User: The target is an FHA domain-containing protein from Selenomonadaceae: MPIMEKQHFGKVQIVEGLDKGMKVEVGSKRINIGRRESNELPLTDMNTSRLHAYVIYEEGNHVLHDAKSLNGTYVNGHRITRKILCSGDRIKVGNTIILYEVN

The starting binder is a nanobody, numbered sequentially along its chain: QVQLQESGGGLVQAGDSLRLSCTTSGSTSGIQRNGWFRQAPGEEREFGASILRSGKTFYADSVKGRFTISRDNAKNTVYLQMNSLKAEDTAVYYCAAIEEIPYYGGTLIIYWGQGTQVTVSS

Where does it sit?

Expert: Its framework covers the target's Leu18 to Lys23, while its CDR loops meet target loops carrying Arg35, Glu37, Pro42, Thr44, Met46 and Arg50. Every structure and binding outcome here is computed, not measured.

User: Taking that nanobody as the working design, what do F58I, Y59R and I98V do to affinity?

Expert: They lower predicted affinity. Phe58 in CDR2 rests on the target's Met22, Val24 and Pro42, and the smaller isoleucine misses Val24. Arg59 finds no steady partner, while Val98 keeps the contact with target Thr44. Thinner packing may be the cost.

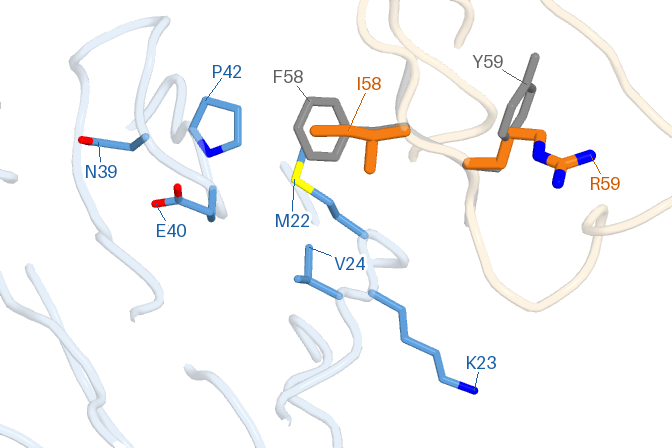
F58I and Y59R near target Met22, Lys23, Val24 and Pro42, with old side chains gray, new ones orange and target residues blue. Throughout, dashed lines are the polar contacts of just the one model drawn; a bond that most other predictions lack is treated as absent in the text.

User: Do L52K, G105S and I110T make a better or a worse binder?

Expert: A far worse one, predicted to have no reliable placement. Lysine puts a charge where Leu52 lies against target Glu37 and Pro42. Serine may also constrain CDR3 where Gly105's backbone hydrogen-bonds to target Arg35.

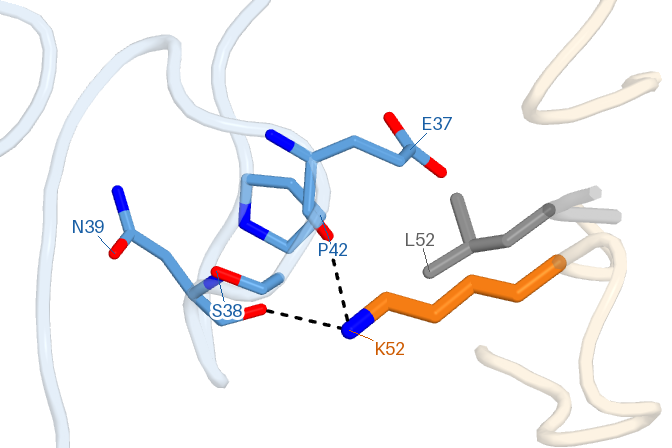
L52K beside target Glu37 and Pro42.

User: Do L52N, E100H and T107E leave binding intact?

Expert: Yes, predicted binding is essentially untouched. Asn52 loses target Pro42, and Glu107 loses target Met46. His100 trades a salt bridge with target Arg50 for a hydrogen bond to target Glu37, which the binder's Arg33 now pairs with too. Gains may offset losses, and the working design stays.

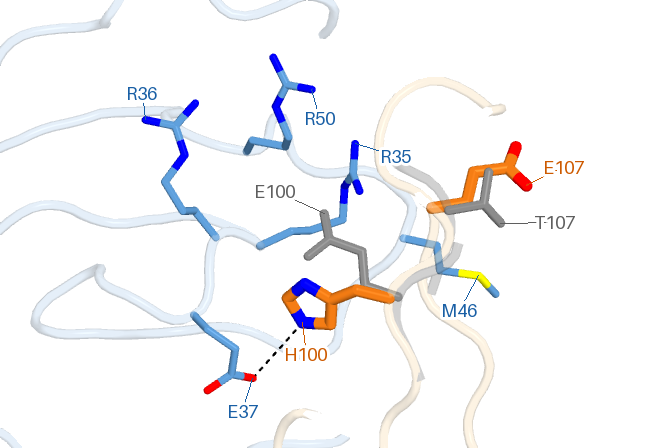
E100H and T107E near target Arg35, Glu37, Met46 and Arg50.

User: Should R33N, G105S and T107R count as a gain-of-binding candidate?

Expert: No, it is predicted to lose binding heavily, with no clear docking. Arg33 in CDR1 hydrogen-bonds to the backbone of target Arg35, Pro42 and Leu43. Asparagine is probably too short for that, though the other substitutions could contribute.

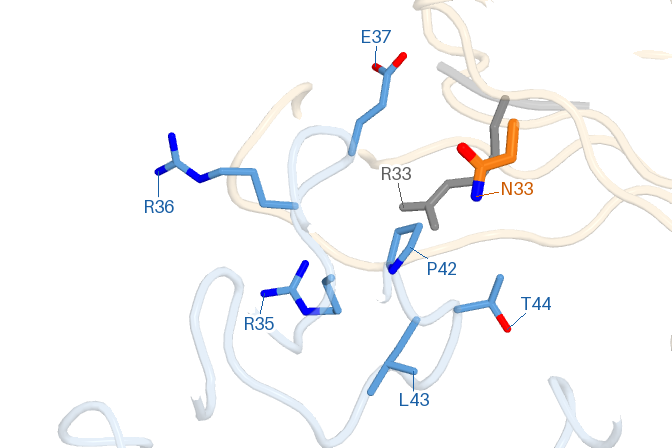
R33N facing target Arg35, Pro42 and Leu43.

User: L52D, F58N and G106L would impair recognition. True?

Expert: True, and severely: the prediction finds no convincing complex. Both hydrophobic CDR2 residues on target Pro42 turn polar, and leucine may crowd Gly106's backbone bond to target Arg35.

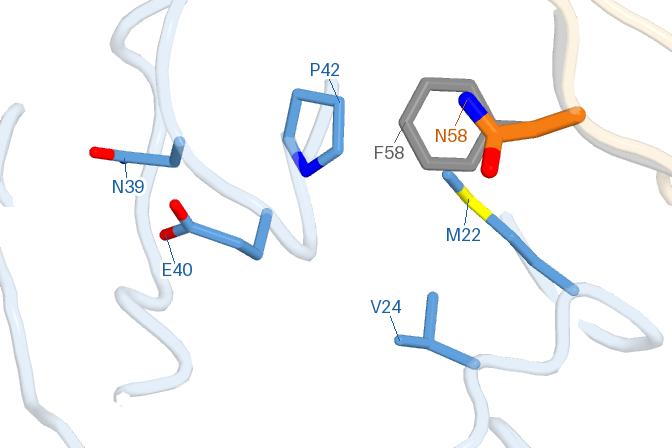
F58N, overlaid on the working design's pose, near target Met22, Val24 and Pro42.

User: How do R33F, F58L and L108M affect affinity?

Expert: Predicted affinity falls sharply, and the placement becomes uncertain. A phenyl ring cannot donate Arg33's hydrogen bonds. The other substitutions are milder, though Leu108 does lie against target Arg35, Thr44 and Met46.

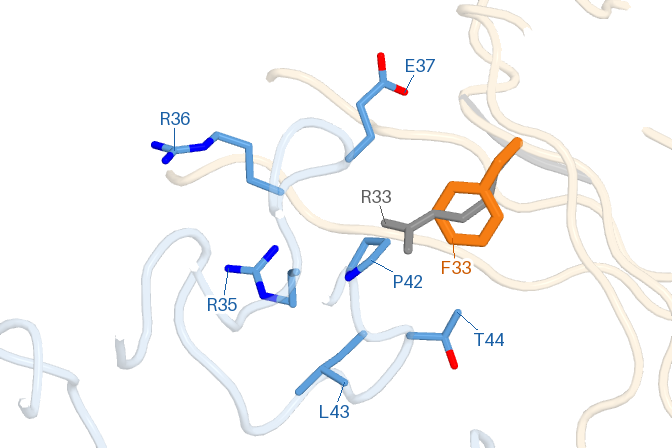
R33F, overlaid on the working design's pose, near target Arg35, Pro42 and Leu43.

User: Is the binder better or worse with R33L, R53H and I110V?

Expert: Much worse in the prediction, with no dependable orientation. Leucine removes Arg33's bonds to the target backbone. Histidine, short and mostly neutral, is a poor substitute for Arg53 in its salt bridge with target Glu37.

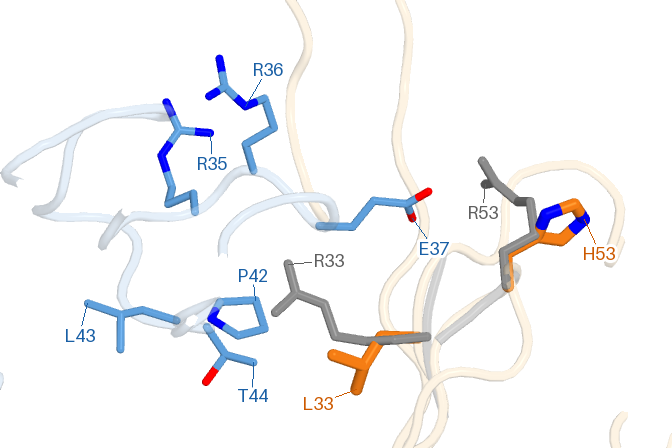
R33L and R53H, overlaid on the working design's pose, near target Arg35, Glu37 and Pro42.

User: Does binding survive K56R, T107V and L108I intact?

Expert: No, predicted binding is impaired. Lys56 in CDR2 only brushes target Glu40, whereas arginine hydrogen-bonds to the backbone of Asn39 and Glu40. However, both CDR3 substitutions lose target Met46, and the binder's Gln32 leaves target Glu37. Those losses may outweigh the new bonds.

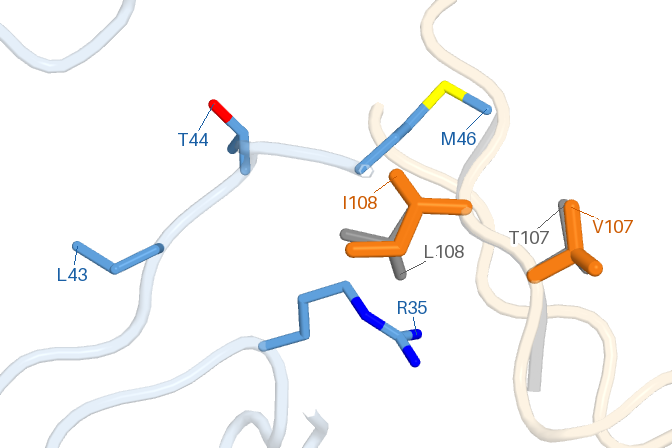
L108I and T107V near target Arg35, Thr44 and Met46.

User: Do R33F, F58L and T107S add up to a gain of binding?

Expert: No, a large predicted loss, without a trustworthy structure. Arg33's hydrogen bonds are gone again, and serine offers target Met46 less surface than threonine does.

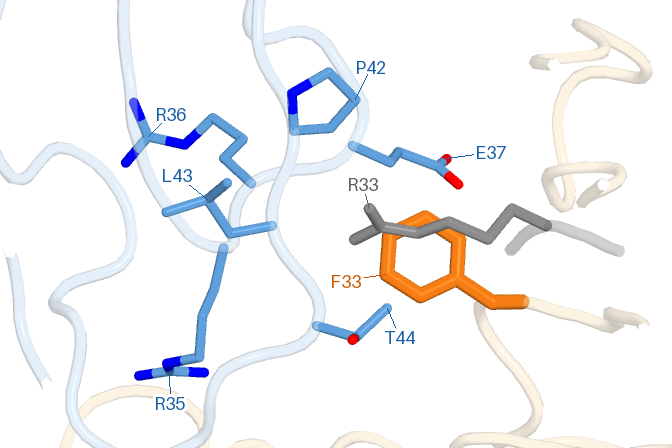
R33F beside target Arg35, Pro42 and Leu43.

User: Is it true that Q32E, R33I and Y59E would impair recognition?

Expert: Yes, the predicted loss is large and the docking unresolved. Isoleucine cannot supply Arg33's bonds to the target loop. Glu32 also brings negative charge beside target Glu37, but its share is unknown.

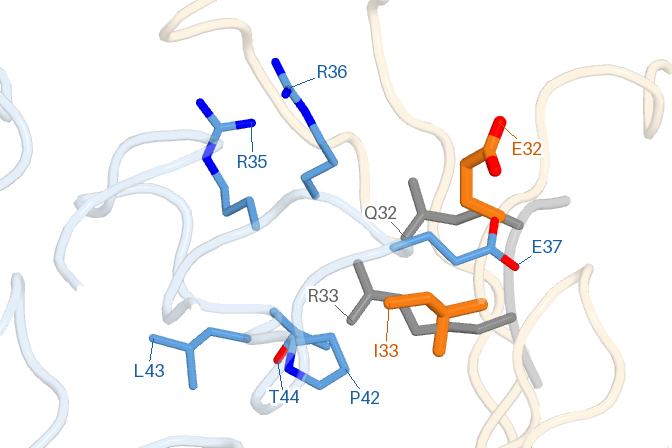
R33I and Q32E near target Arg35, Glu37 and Pro42.

User: What happens to affinity with L52G, F58I and I110A?

Expert: It is predicted to drop steeply, with no settled arrangement. Each substitution shrinks a hydrophobic side chain. Trimming both Leu52 and Phe58 probably leaves target Pro42 poorly covered.

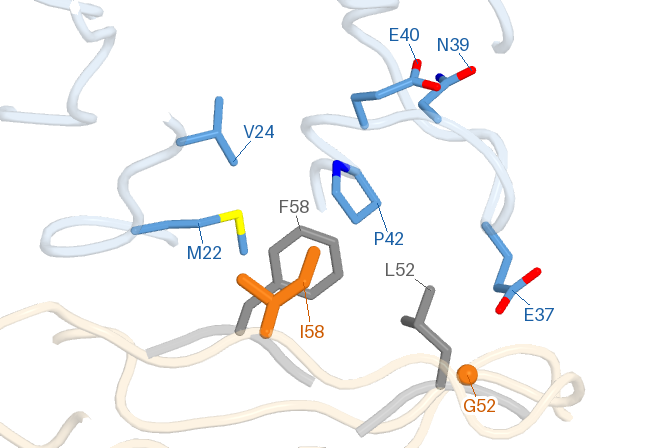
F58I and L52G around target Met22, Val24, Glu37 and Pro42.

User: Better or worse with R33L, G105E and L108T?

Expert: Far worse, with no credible predicted complex. Besides losing Arg33, this candidate shortens Leu108, which spans target Arg35, Thr44 and Met46. Every Arg33 replacement so far shares this outcome, although none comes alone.

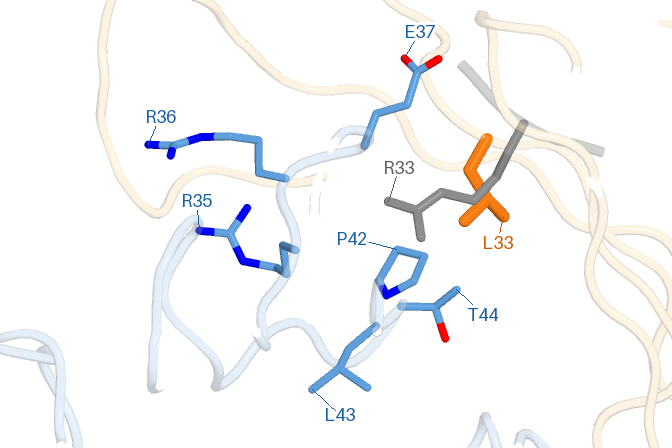
R33L near target Arg35, Pro42 and Leu43.

User: Do R53L, F58W and I110V preserve binding?

Expert: No, predicted binding suffers badly and the fit is undetermined. Leucine cannot form Arg53's salt bridge with target Glu37, and tryptophan may be too bulky between target Met22 and Pro42.

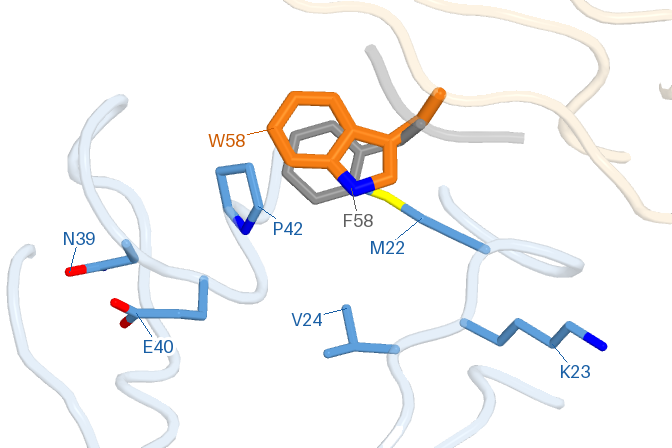
F58W near target Met22, Val24 and Pro42.

User: Are K56R, Y59H and E100D a gain-of-binding combination?

Expert: Yes, they gain predicted binding, and this becomes the working design. Arg56 again bonds to the backbone of target Asn39 and Glu40, and now leans on Glu40 too. In CDR3, Glu100 pairs with target Arg50 alone, while the shorter aspartate bridges Arg35 as well. His59 only grazes the target. These gains seem to outweigh lost contacts, including Gly106's with target Arg35 and Thr107's with target Met46.

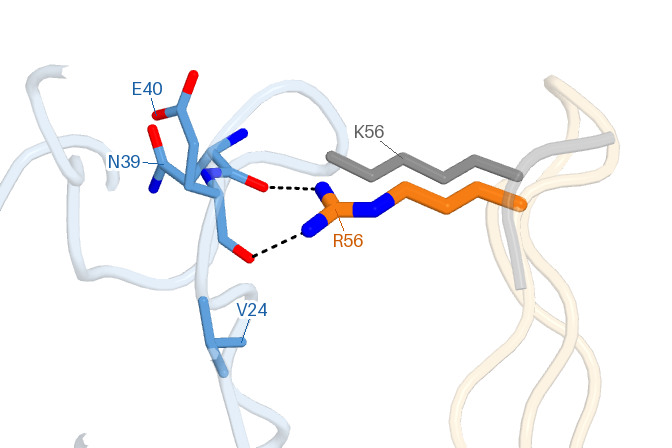
K56R beside target Val24, Asn39 and Glu40.

User: On that design, L52Y, S54P and T107D would impair recognition. True?

Expert: True, predicted recognition declines. Tyr52 keeps leucine's contacts with target Glu37 and Pro42, and position 107 stays marginal. Ser54's backbone bond to target Glu37 disappears, plausibly because proline has no amide hydrogen and stiffens CDR2.

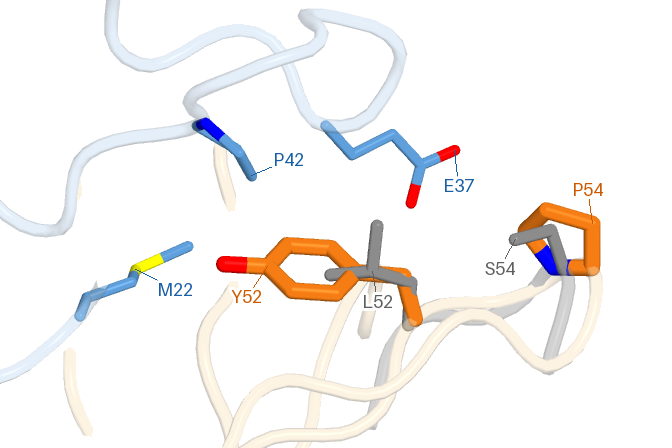
L52Y and S54P near target Met22, Glu37 and Pro42.

User: What do L52F, F58L and D100N do to affinity?

Expert: They reduce it, by prediction. Phe52 keeps the same partners, while Leu58 misses target Val24. Asparagine resembles aspartate in shape but lacks its charge, and the salt bridges to target Arg35 and Arg50 vanish. That is a likely cause, though the binder's Arg33 also loses its bond to target Leu43.

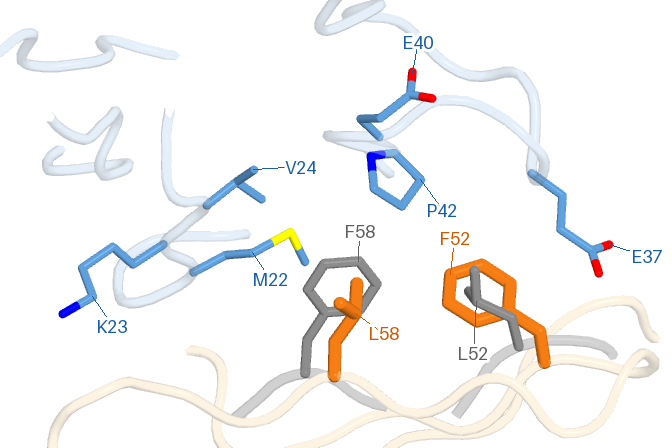
F58L and L52F near target Met22, Val24, Glu37 and Pro42.

User: Do Q32D, P102E and G105L give a better or a worse binder?

Expert: A better one in the prediction, and all are carried into the working design. Pro102 has no steady partner, whereas glutamate lies against target Arg50, where negative charge should be welcome. The binder's Asp100 adds packing against target Arg35, and its Arg33 against target Glu37. Asp32 still touches Glu37 and Leu105 only skims Arg35, so contacts do not explain their roles.

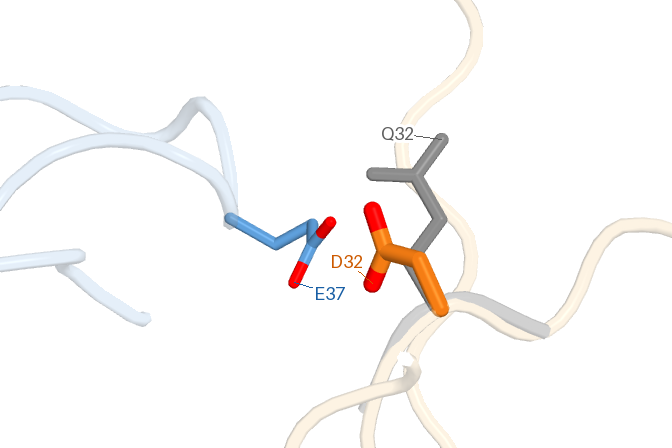
Q32D beside target Glu37.

User: Do D32Y, F58Y and D100Y leave that design's binding intact?

Expert: No, predicted binding is greatly impaired. Tyr32 stays on target Glu37, while Tyr58 leaves target Pro42, touching Val24 and bonding to Glu40's backbone. Tyr100 lies along target Arg35 to Glu37 but forms no salt bridges. The binder's Arg33 trades its bonds to target Arg35 and Leu43 for Asp19, Pro42 and Thr44. New contacts apparently cannot repay the disrupted polar network.

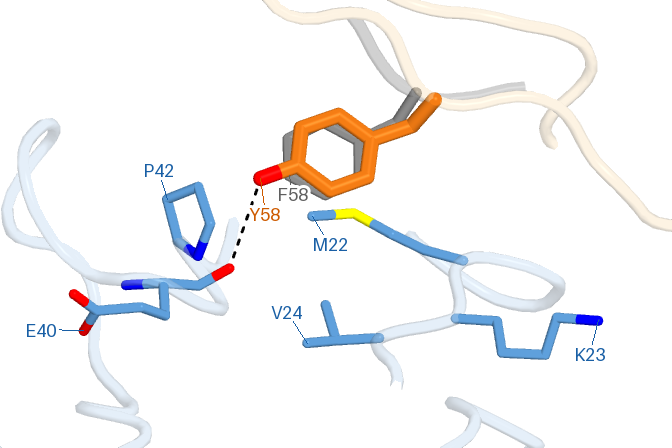
F58Y near target Met22, Val24, Glu40 and Pro42.

User: Should F58L, Y104P and T107I be considered a gain of binding?

Expert: No, they are predicted to be neutral, so the working design stays. Leu58 keeps target Met22 and Pro42, the only residues Phe58 packs against in this design. Position 104 has no steady partner either way, and 107 remains peripheral. Leucine therefore seems tolerable at 58, pointing to the accompanying substitutions in the earlier F58L losses.

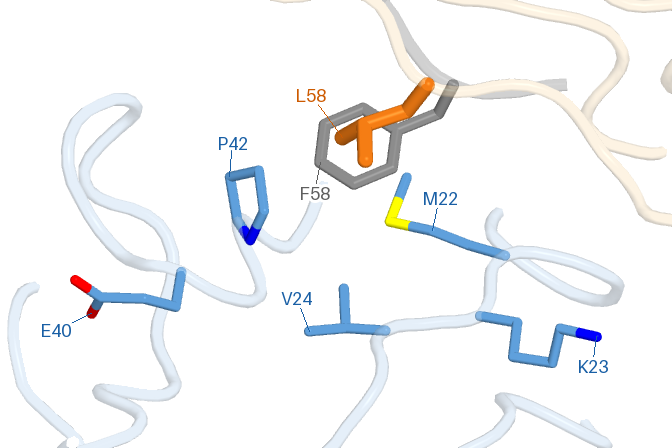
F58L near target Met22, Val24 and Pro42.

User: Which design is best overall?

Expert: The one carrying Q32D, K56R, Y59H, E100D, P102E and G105L. It has a confidently modelled interface and is predicted to bind far better than the start: QVQLQESGGGLVQAGDSLRLSCTTSGSTSGIDRNGWFRQAPGEEREFGASILRSGRTFHADSVKGRFTISRDNAKNTVYLQMNSLKAEDTAVYYCAAIEDIEYYLGTLIIYWGQGTQVTVSS

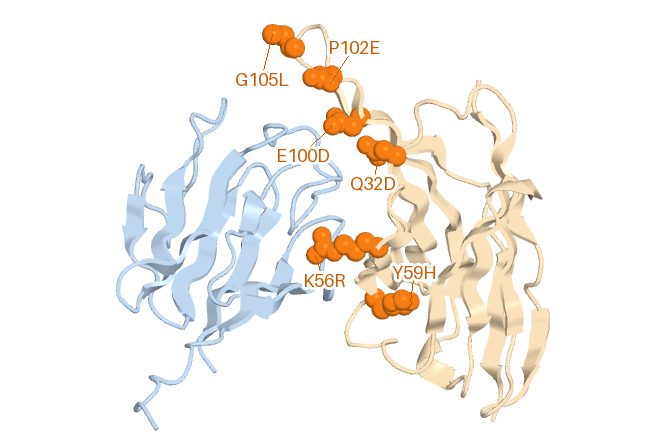
The whole final complex, with the target pale blue, the binder pale orange and side chains that differ from the start as orange spheres.

User: What does this target want from a binder?

Expert: The predictions favor arginine at binder position 33, bonding to the backbone of target Arg35 and Leu43, and at 56, reaching the backbone of Asn39 and Glu40. They favor acidic CDR3 residues facing the target's arginines: Asp100 between Arg35 and Arg50, with Glu102 beside Arg50.

Hydrophobic side chains carry much of the rest: phenylalanine or leucine at 58 over target Met22 and Pro42, Leu52 on Pro42, and Leu108 across Arg35, Thr44 and Met46. In the unchanged framework, Phe37 and Trp112 cover target Leu18, Phe47 meets Met22, and Asp61 pairs with Lys23.

The predictions argue against replacing Arg33 or Arg53, putting proline at 54, or stripping the hydrophobic cover from target Pro42. Removing Asp100's charge also looks costly, although histidine is tolerated there in a candidate from the starting design. Because substitutions always come in groups, each of these preferences is an inference.